# Redesigning an antibody Fv against a VOC family protein

The target was a VOC family protein from Actinomycetota: MHFEIPAQDTTRAQKFYKDMFGWEFQPFEGPTEYNMARISESAGAAVFPSEPGAIRVVFDVDDINAGAAKLRDAGGEADDPQPVPSMGWFVTGKDTEGNSIGLWQNDSSAPGPS

The starting antibody, numbered sequentially along VH and along VL: VH: QVQLQESGPGLVKPSETLSLTCTVSGFSIRYTFLHWVRQAPGKGLEWLGVIYTHIPGSYNTPFTSRLTISVDTSKNQFSLKLSSVTAADTAVYYCARDENIPIDHWGQGTLVTVSS VL: EIVLTQSPDFQSVTPKEKVTITCRASQSVDDYLHWYQQKPDQSPKLLIKHASTLESGIPSRFSGSGSGTDFTLTINSLEAEDAATYYCQQTESSRWTFGQGTKLEIK

In silico complex, binder last:
């Protein structure tokens, strides 16, 4: 699973998590700044520039369509799955409390943007 | 025992696509930073890029238009595709793992020659 | 792009001598500077991470120092097996770069 951490000062936030937990961040090139850390054998975290807000949790699923349907059936909200080319599928959603969550399916055959 | 092994064709024609696969064992590539680095004969090390399973690859500037790194977590493999190759792309290609910055394990390397 | 310039490019050295290799960055990389050893026909091997932290299993004759733009790798009593090419690398930016390498040969 992944944690997406908004920060007004991404350098300050990265230092905080490094000092507290020893996380080491790799900046990734993209349309916006995105700094990735591996935090355990089963979890990662990202620090990105944004207004302070809630940390978003992204859950791994085996089937993105079934996961989105289950999220809706459980009383949450789920957008349509979006591909990340050659990597997998992402769903943006909300739980019953209105907190933002994500779903991720690994899929090396995922197409380019539709 | 952490191991990385490159595989793919050793000879590629100019203008074609160089394609390599790295098979890993002793760790899961899920939640791991995975790199490609190359070394032209008699030259130094050149970092090509990095991938993580939820993020499109981050590529070194000269390669942003030609390079794609992808991951297949079900096979514990990641791959490199470099399009429109020339003789300048002749090199030993290494796959590598980075658990907590920097790269701590390297594959054995595979020579790819670009020649007609 | 952060350019790393190593000095010297090549050095012929005698066993038991102290050897110093420098790496200068074109801009500050704080302590995000690492050192690798590459023996002929082998993959690179991590020696020093974060300027001065010795990787597990690396002999204590190797040490690193520096921060910002000026870094040093030191071999305090050279052994014959230390004949190799040494590379510095920075990870401060999203685009990692290596120095051009320093080749050590034994005389």
């Amino acid at each position: 699973m992944h944690f997406e951490i908004p920060a007004q000062d991404t350098t300050r936030a990265q230092k905080f998590y490094k000092d507290m937990f020893g996380w080491e961040f790799q900046p990734f090139e993209g349309p916006t700044e995105y700094n990735m850390a591996r935090i355990s054998e089963s979890a990662g975290a990202a620090v990105f520039p944004s207004e302070p807000g809630a940390i978003r949790v992204v859950f791994d699923v085996d089937d993105i369509n079934a996961g989105a349907a289950k999220l809706r059936d459980a009383g949450g909200e789920a957008d349509d799955p979006q591909p990340v080319p050659s990597m997998g599928w992402f769903v943006t959603g909300k739980d019953t409390e209105g907190n933002s969550i994500g779903l991720w399916q690994n899929d090396s055959s995922a197409p380019g943007p539709s | 025992q952490v191991q990385l092994q490159e595989s793919g064709p050793g000879l590629v024609k100019p203008s074609e696509t160089l394609s390599l696969t790295c098979t890993v064992s002793g760790f899961s590539i899920r939640y791991t930073f995975l790199h490609w680095v190359r070394q032209a004969p008699g030259k130094g090390l050149e970092w090509l890029g990095v991938i993580y399973t939820h993020i499109p690859g981050s590529y070194n500037t000269p390669f942003t238009s030609r390079l794609t790194i992808s991951v297949d977590t079900s096979k514990n493999q990641f791959s490199l595709k470099l399009s429109s190759v020339t003789a300048a792309d002749t090199a030993v290609y290494y796959c590598a793992r980075d658990e907590n910055i920097p790269i701590d394990h390297w594959g054995q390397g595979t020579l790819v020659t670009v020649s007609s | 792009e952060i350019v790393l310039t190593q000095s010297p490019d090549f050095q012929s050295v005698t066993p038991k001598e102290k050897v110093t290799i420098t790496c200068r960055a074109s801009q500050s990389v704080d302590d995000y500077l690492h050192w690798y050893q590459q023996k002929p026909d082998q993959s690179p091997k991590l020696l020093i991470k974060h300027a001065s932290t010795l990787e597990s299993g690396i002999p204590s004759r190797f040490s690193g120092s520096g921060s910002g733009t000026d870094f040093t790798l030191t071999i305090n009593s050279l052994e014959a097996e230390d004949a190799a090419t040494y590379y510095c690398q920075q990870t401060e930016s999203s685009r990692w770069t290596f120095g051009q390498g320093t080749k050590l040969e034994i005389k």

Every structure and binding outcome here was computed from models of the complex, not measured.

## 1. VH F33H and VL R95G

The mutant combining VH F33H and VL R95G came out behind the starting baseline in the prediction. VH F33 had rested against the target's F28, M36, A37 and R38, while VL R95 had no lasting contact. A more polar ring may have suited that largely hydrophobic patch less well, but the mutant could not be placed reliably, and neither change was tested alone.

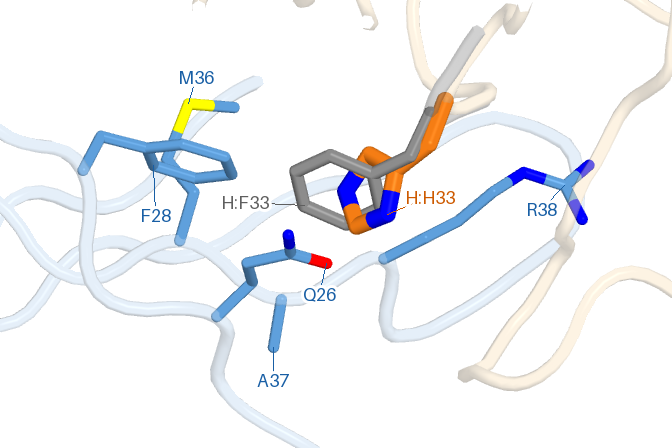
VH F33H is shown with the old side chain gray, the new one orange, and target residues including F28, M36 and R38 blue. Dashes in these pictures mark polar contacts in a single prediction; the description keeps to bonds found in a majority of the models.

## 2. VH E99D

VH E99D made no appreciable difference in silico and was not kept. The shorter CDR-H3 acid preserved the salt bridge to target R38 but stopped packing against it, suggesting that this packing was dispensable.

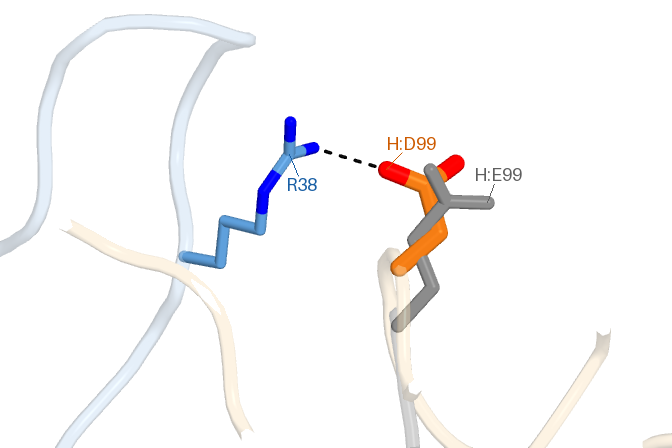
VH E99D is shown beside target R38.

## 3. VH Y31R

With VH Y31R, the antibody was less likely to bind, by the model. The CDR-H1 tyrosine had lain against target M1, E41, S42 and A43, hydrogen bonding to D60 and the M1 backbone. Arginine gave no trustworthy structure; perhaps a flexible, charged chain could not replace the flat ring.

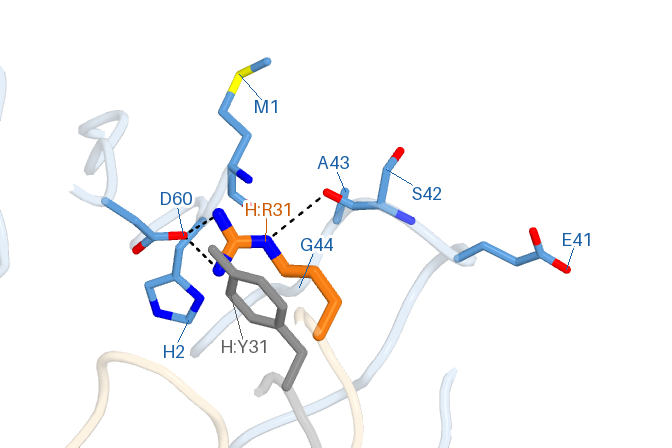
VH Y31R appears with target M1, E41, S42, A43 and D60.

## 4. VH H54L and VL S93T

Together, VH H54L and VL S93T outperformed the start in silico and became the baseline. In CDR-H2, histidine had touched target W104 and hydrogen bonded to D60. Leucine gave up that bond and nestled against target H2, F90 and W104, aromatic surroundings that plausibly welcomed a hydrophobic residue. VH T53 also gained a hydrogen bond to target W104. VL position 93 only grazed target P27 either way, though its contribution was not isolated.

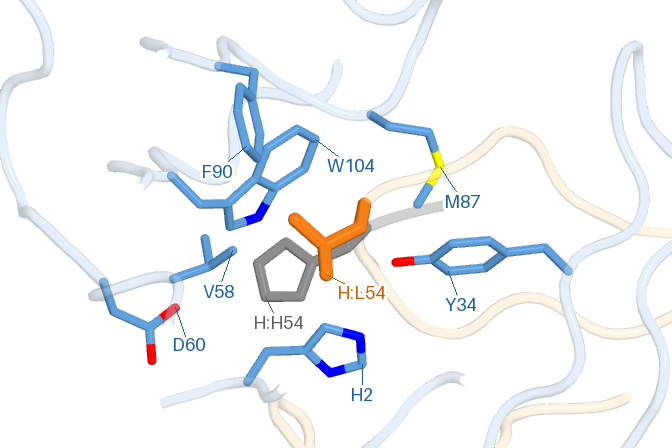
VH H54L is drawn among target H2, D60, F90 and W104.

## 5. VH I51L and VH Y52F

VH I51L with VH Y52F was predicted to destabilize the complex severely. VH I51 had contacted target M87, and VH Y52 target F28 and M36. Moving a methyl branch and removing a hydroxyl looked conservative, but no dependable structure emerged to show which mattered.

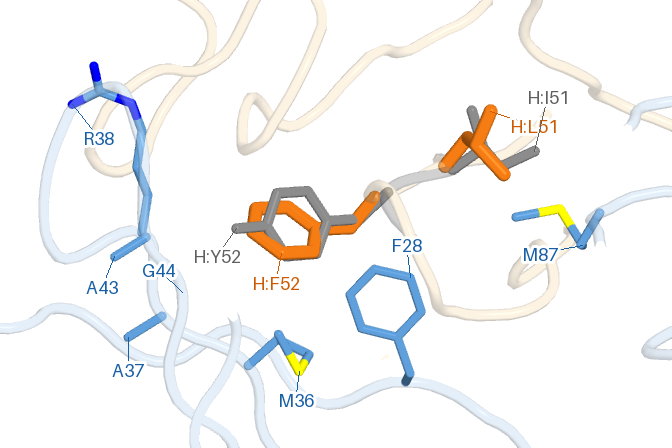
VH I51L and Y52F appear with target F28, M36 and M87.

## 6. VH T53E

VH T53E came out ahead in the prediction and was carried forward. Threonine's hydrogen bond to target W104 gave way to one with N106, plus packing against H2. VH Y52 gained a hydrogen bond to target H2, and VH D98 one to target Q26. Glutamate's longer polar reach apparently outweighed its closeness to the target's negatively charged D60.

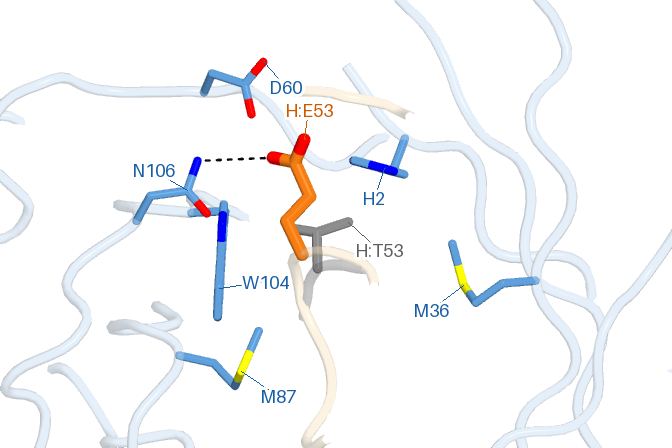
VH T53E is shown near target H2, D60, W104 and N106.

## 7. VH D98N and VH N100K

The pair VH D98N and VH N100K was predicted to stabilize the complex greatly, and both joined the baseline. In CDR-H3, asparagine maintained the hydrogen bond to target Q26. Lysine still lay against target E24 and added a hydrogen bond to the G22 backbone. Removing an acid and adding a base probably suited the acidic E24, although neither change could be credited alone. Elsewhere, VH E53 picked up packing and a hydrogen bond with target W104.

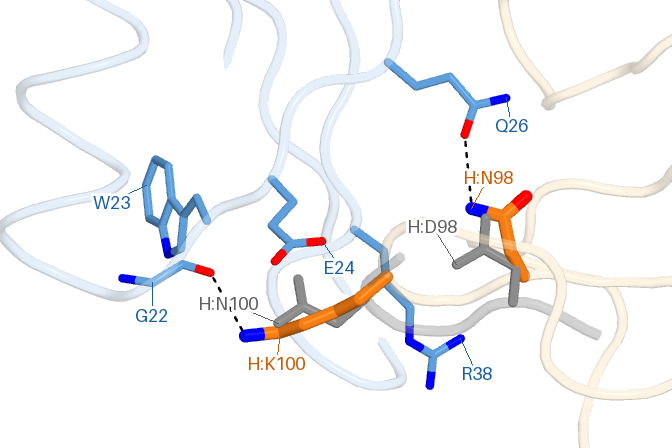
VH D98N and N100K are drawn with target G22, E24 and Q26.

## 8. VH V50N and VL W96N

Introducing VH V50N and VL W96N left the mutant far behind the new baseline in the prediction. Valine had touched target F28, and tryptophan target Q26. Small, polar asparagines may have removed useful packing surface, but the modeled arrangement was too uncertain to tell.

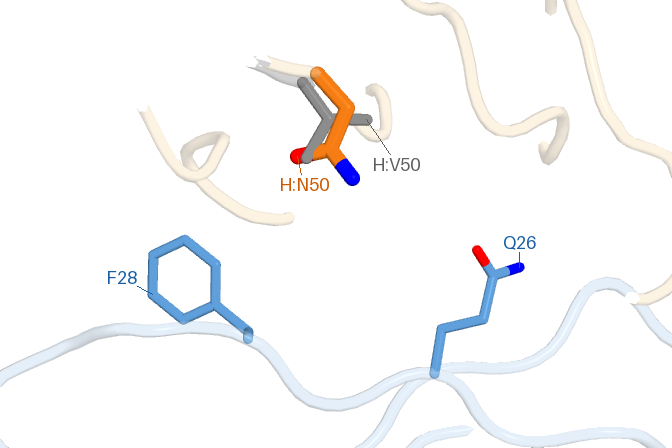
VH V50N appears beside target Q26 and F28.

## 9. VH R30S and VH E99T

VH R30S plus VH E99T was expected to hurt binding. The arginine had formed a salt bridge with target D60, and the glutamate another with target R38. Serine merely brushed target E41 and N106, while threonine retained only packing against R38. Lost charge pairing was the likely cost, though the bridges were not tested separately.

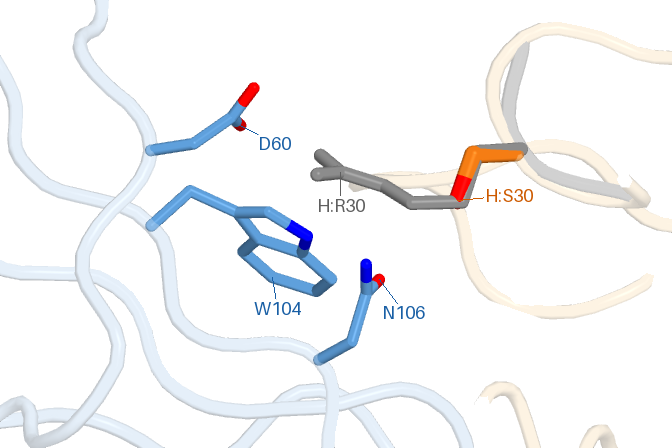
VH R30S is shown with target D60, W104 and N106.

## 10. VH F33Y and VH N98P

The mutant carrying VH F33Y and VH N98P underperformed badly in silico. Phenylalanine had sat against target Q26, F28, M36 and A37, and asparagine had hydrogen bonded to Q26. No reliable complex resulted. The added hydroxyl might have crowded the patch, or proline might have distorted CDR-H3 while removing the bonding amide.

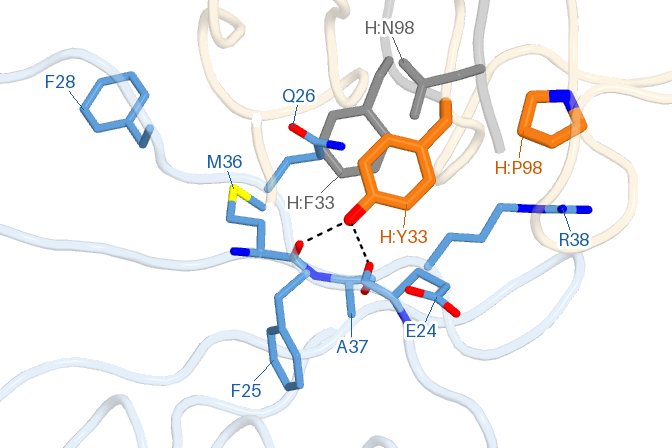
VH F33Y and N98P appear with target Q26, F28, M36 and A37.

## 11. VH E53F

By the model, VH E53F made binding much less likely. Phenylalanine still touched target H2 and W104 but could not reproduce glutamate's hydrogen bonds to W104 and N106. VH Y31 and Y52 also lost contact with target H2. The position seemed to reward hydrogen bonding over bulk, even at the price of a like charge nearby.

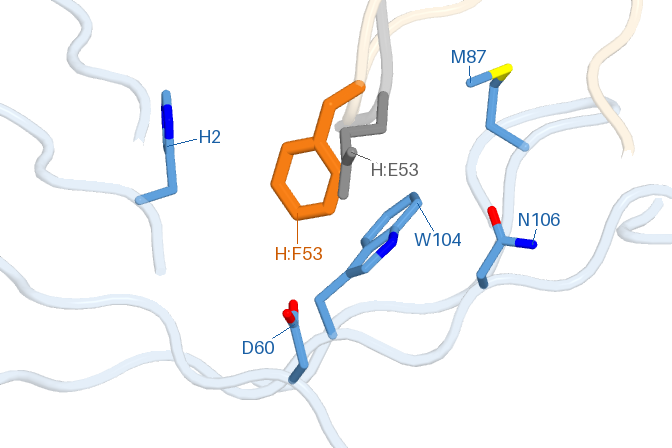
VH E53F is drawn near target H2, D60, W104 and N106.

## 12. VH Y31Q and VH P56E

Combining VH Y31Q with VH P56E was predicted to destabilize the complex sharply. Glutamine found hydrogen bonds to target H2 and the G44 backbone, but lost those to D60 and the M1 and S42 backbones. At VH position 56, contact shifted from target V84 to P85. Losing the aromatic ring, proline's rigidity or both could have been responsible.

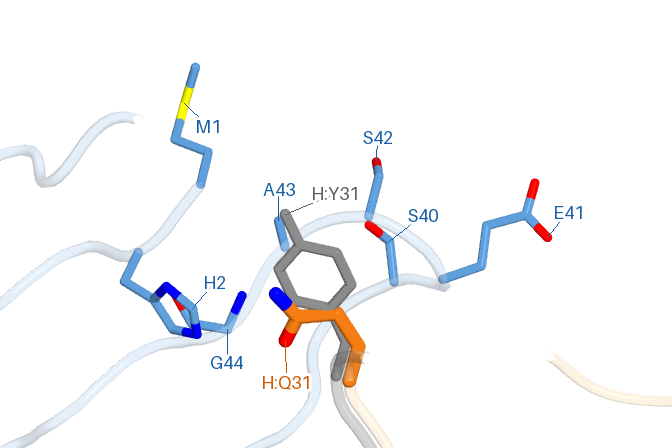
VH Y31Q is shown among target M1, H2, S42 and G44.

## 13. VH Y31F and VL T93G

VH Y31F with VL T93G finished about level in the prediction, so the baseline stood. Phenylalanine retained packing against target H2, E41, S42 and A43, and its backbone still bonded to R38. The hydrogen bonds to target M1, S42 and D60 vanished, suggesting that the ring mattered more than the hydroxyl. VL position 93 still only skimmed target P27.

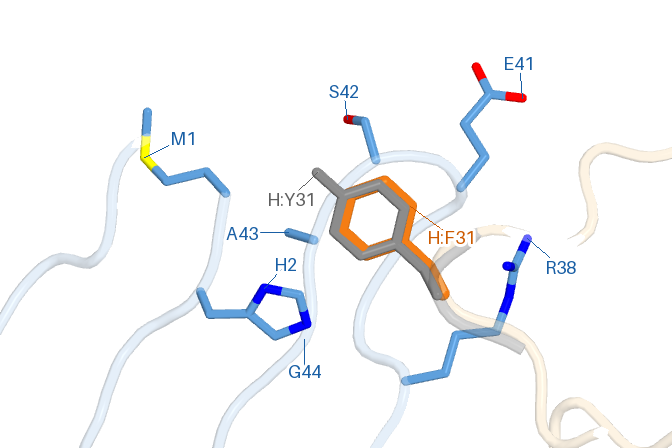
VH Y31F appears with target H2, R38, E41, S42 and A43.

## 14. VH Y52V

VH Y52V underperformed in silico. Valine still reached target F28 and M36 but lost tyrosine's packing and hydrogen bond with H2, and the contacts of VH Y31 shifted too. It was probably too short to span both parts of the site.

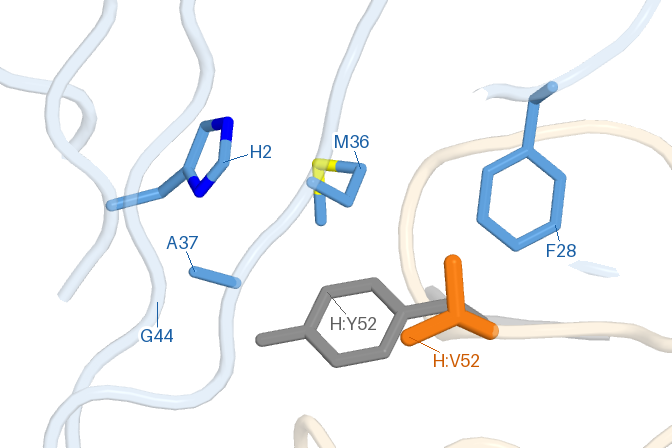
VH Y52V is drawn with target H2, F28 and M36.

## 15. VH I101L and VL R95S

VH I101L and VL R95S together were expected neither to help nor to hurt, and were not retained. Like isoleucine, leucine leaned on target Q26 and bonded to E24 through its own backbone. VL R95 had scarcely reached target E29, so serine apparently had little to lose.

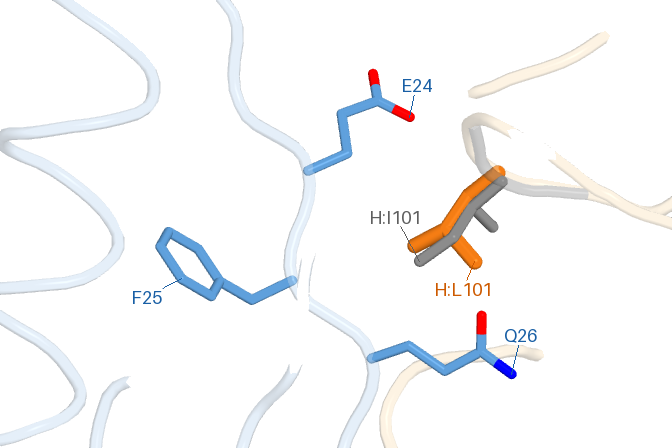
VH I101L is shown beside target E24, F25 and Q26.

## 16. VH I101L and VL E92G

Paired with VL E92G, VH I101L again left predicted binding about the same, and the baseline stayed. Leucine reproduced the contacts with target E24 and Q26, while glycine shed only a glancing touch on P27, consistent with a peripheral role for that CDR-L3 position.

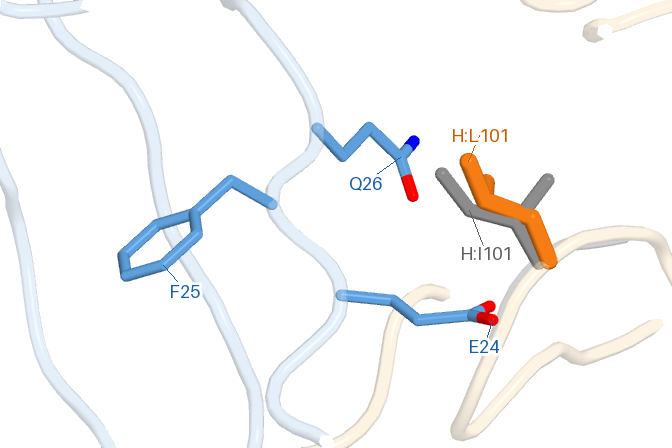
VH I101L appears again with target E24, F25 and Q26.

## 17. VH I55W and VL R95K

VH I55W with VL R95K came out far behind in the prediction. Isoleucine had fitted against target F28, Y34 and M36. Tryptophan lost F28, and VH Y31 lost its packing on target H2 and E41. Lysine, meanwhile, settled against target E29. An oversized ring plausibly disturbed the fit, though the VL change could not be excluded.

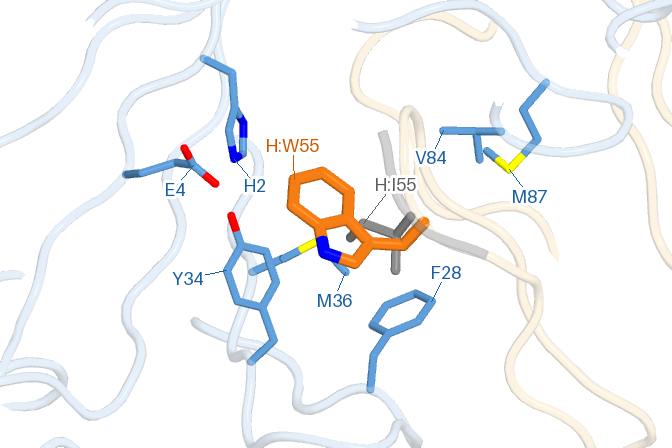
VH I55W is drawn among target F28, Y34 and M36.

## What the predictions favored

The best design was mutant 7, carrying VH T53E, H54L, D98N and N100K plus VL S93T. It was confidently modeled and far outperformed the start in silico.

Its sequence was: VH: QVQLQESGPGLVKPSETLSLTCTVSGFSIRYTFLHWVRQAPGKGLEWLGVIYELIPGSYNTPFTSRLTISVDTSKNQFSLKLSSVTAADTAVYYCARNEKIPIDHWGQGTLVTVSS VL: EIVLTQSPDFQSVTPKEKVTITCRASQSVDDYLHWYQQKPDQSPKLLIKHASTLESGIPSRFSGSGSGTDFTLTINSLEAEDAATYYCQQTETSRWTFGQGTKLEIK

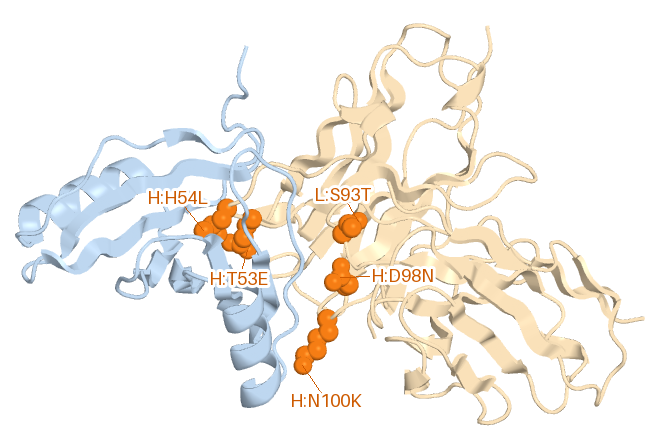
The whole final complex shows the target in pale blue and the binder in pale orange, with side chains that differ from the start as orange spheres.

VH carried most of the interface. The predictions favored an aromatic ring at VH 31, against target E41 to A43, and a tyrosine at VH 52 spanning target H2, F28 and M36. Hydrophobic VH F33, V50 and I55 covered the patch around target F28. Near target W104, the favored design paired a hydrogen-bonding glutamate at VH 53 with leucine at VH 54.

The models also appeared to favor complementary charges: VH R30 opposite target D60, either acid at VH 99 opposite target R38, and neutral VH N98 with basic VH K100 near target Q26 and E24. VH 101 accepted leucine, and VL 92, 93 and 95 tolerated small residues.

The predictions argued against arginine at VH 31, valine at VH 52 and phenylalanine at VH 53. Less directly, since those changes came in pairs, they argued against removing both salt bridges or bringing more polar or bulkier side chains to the target's F28 and M36 patch.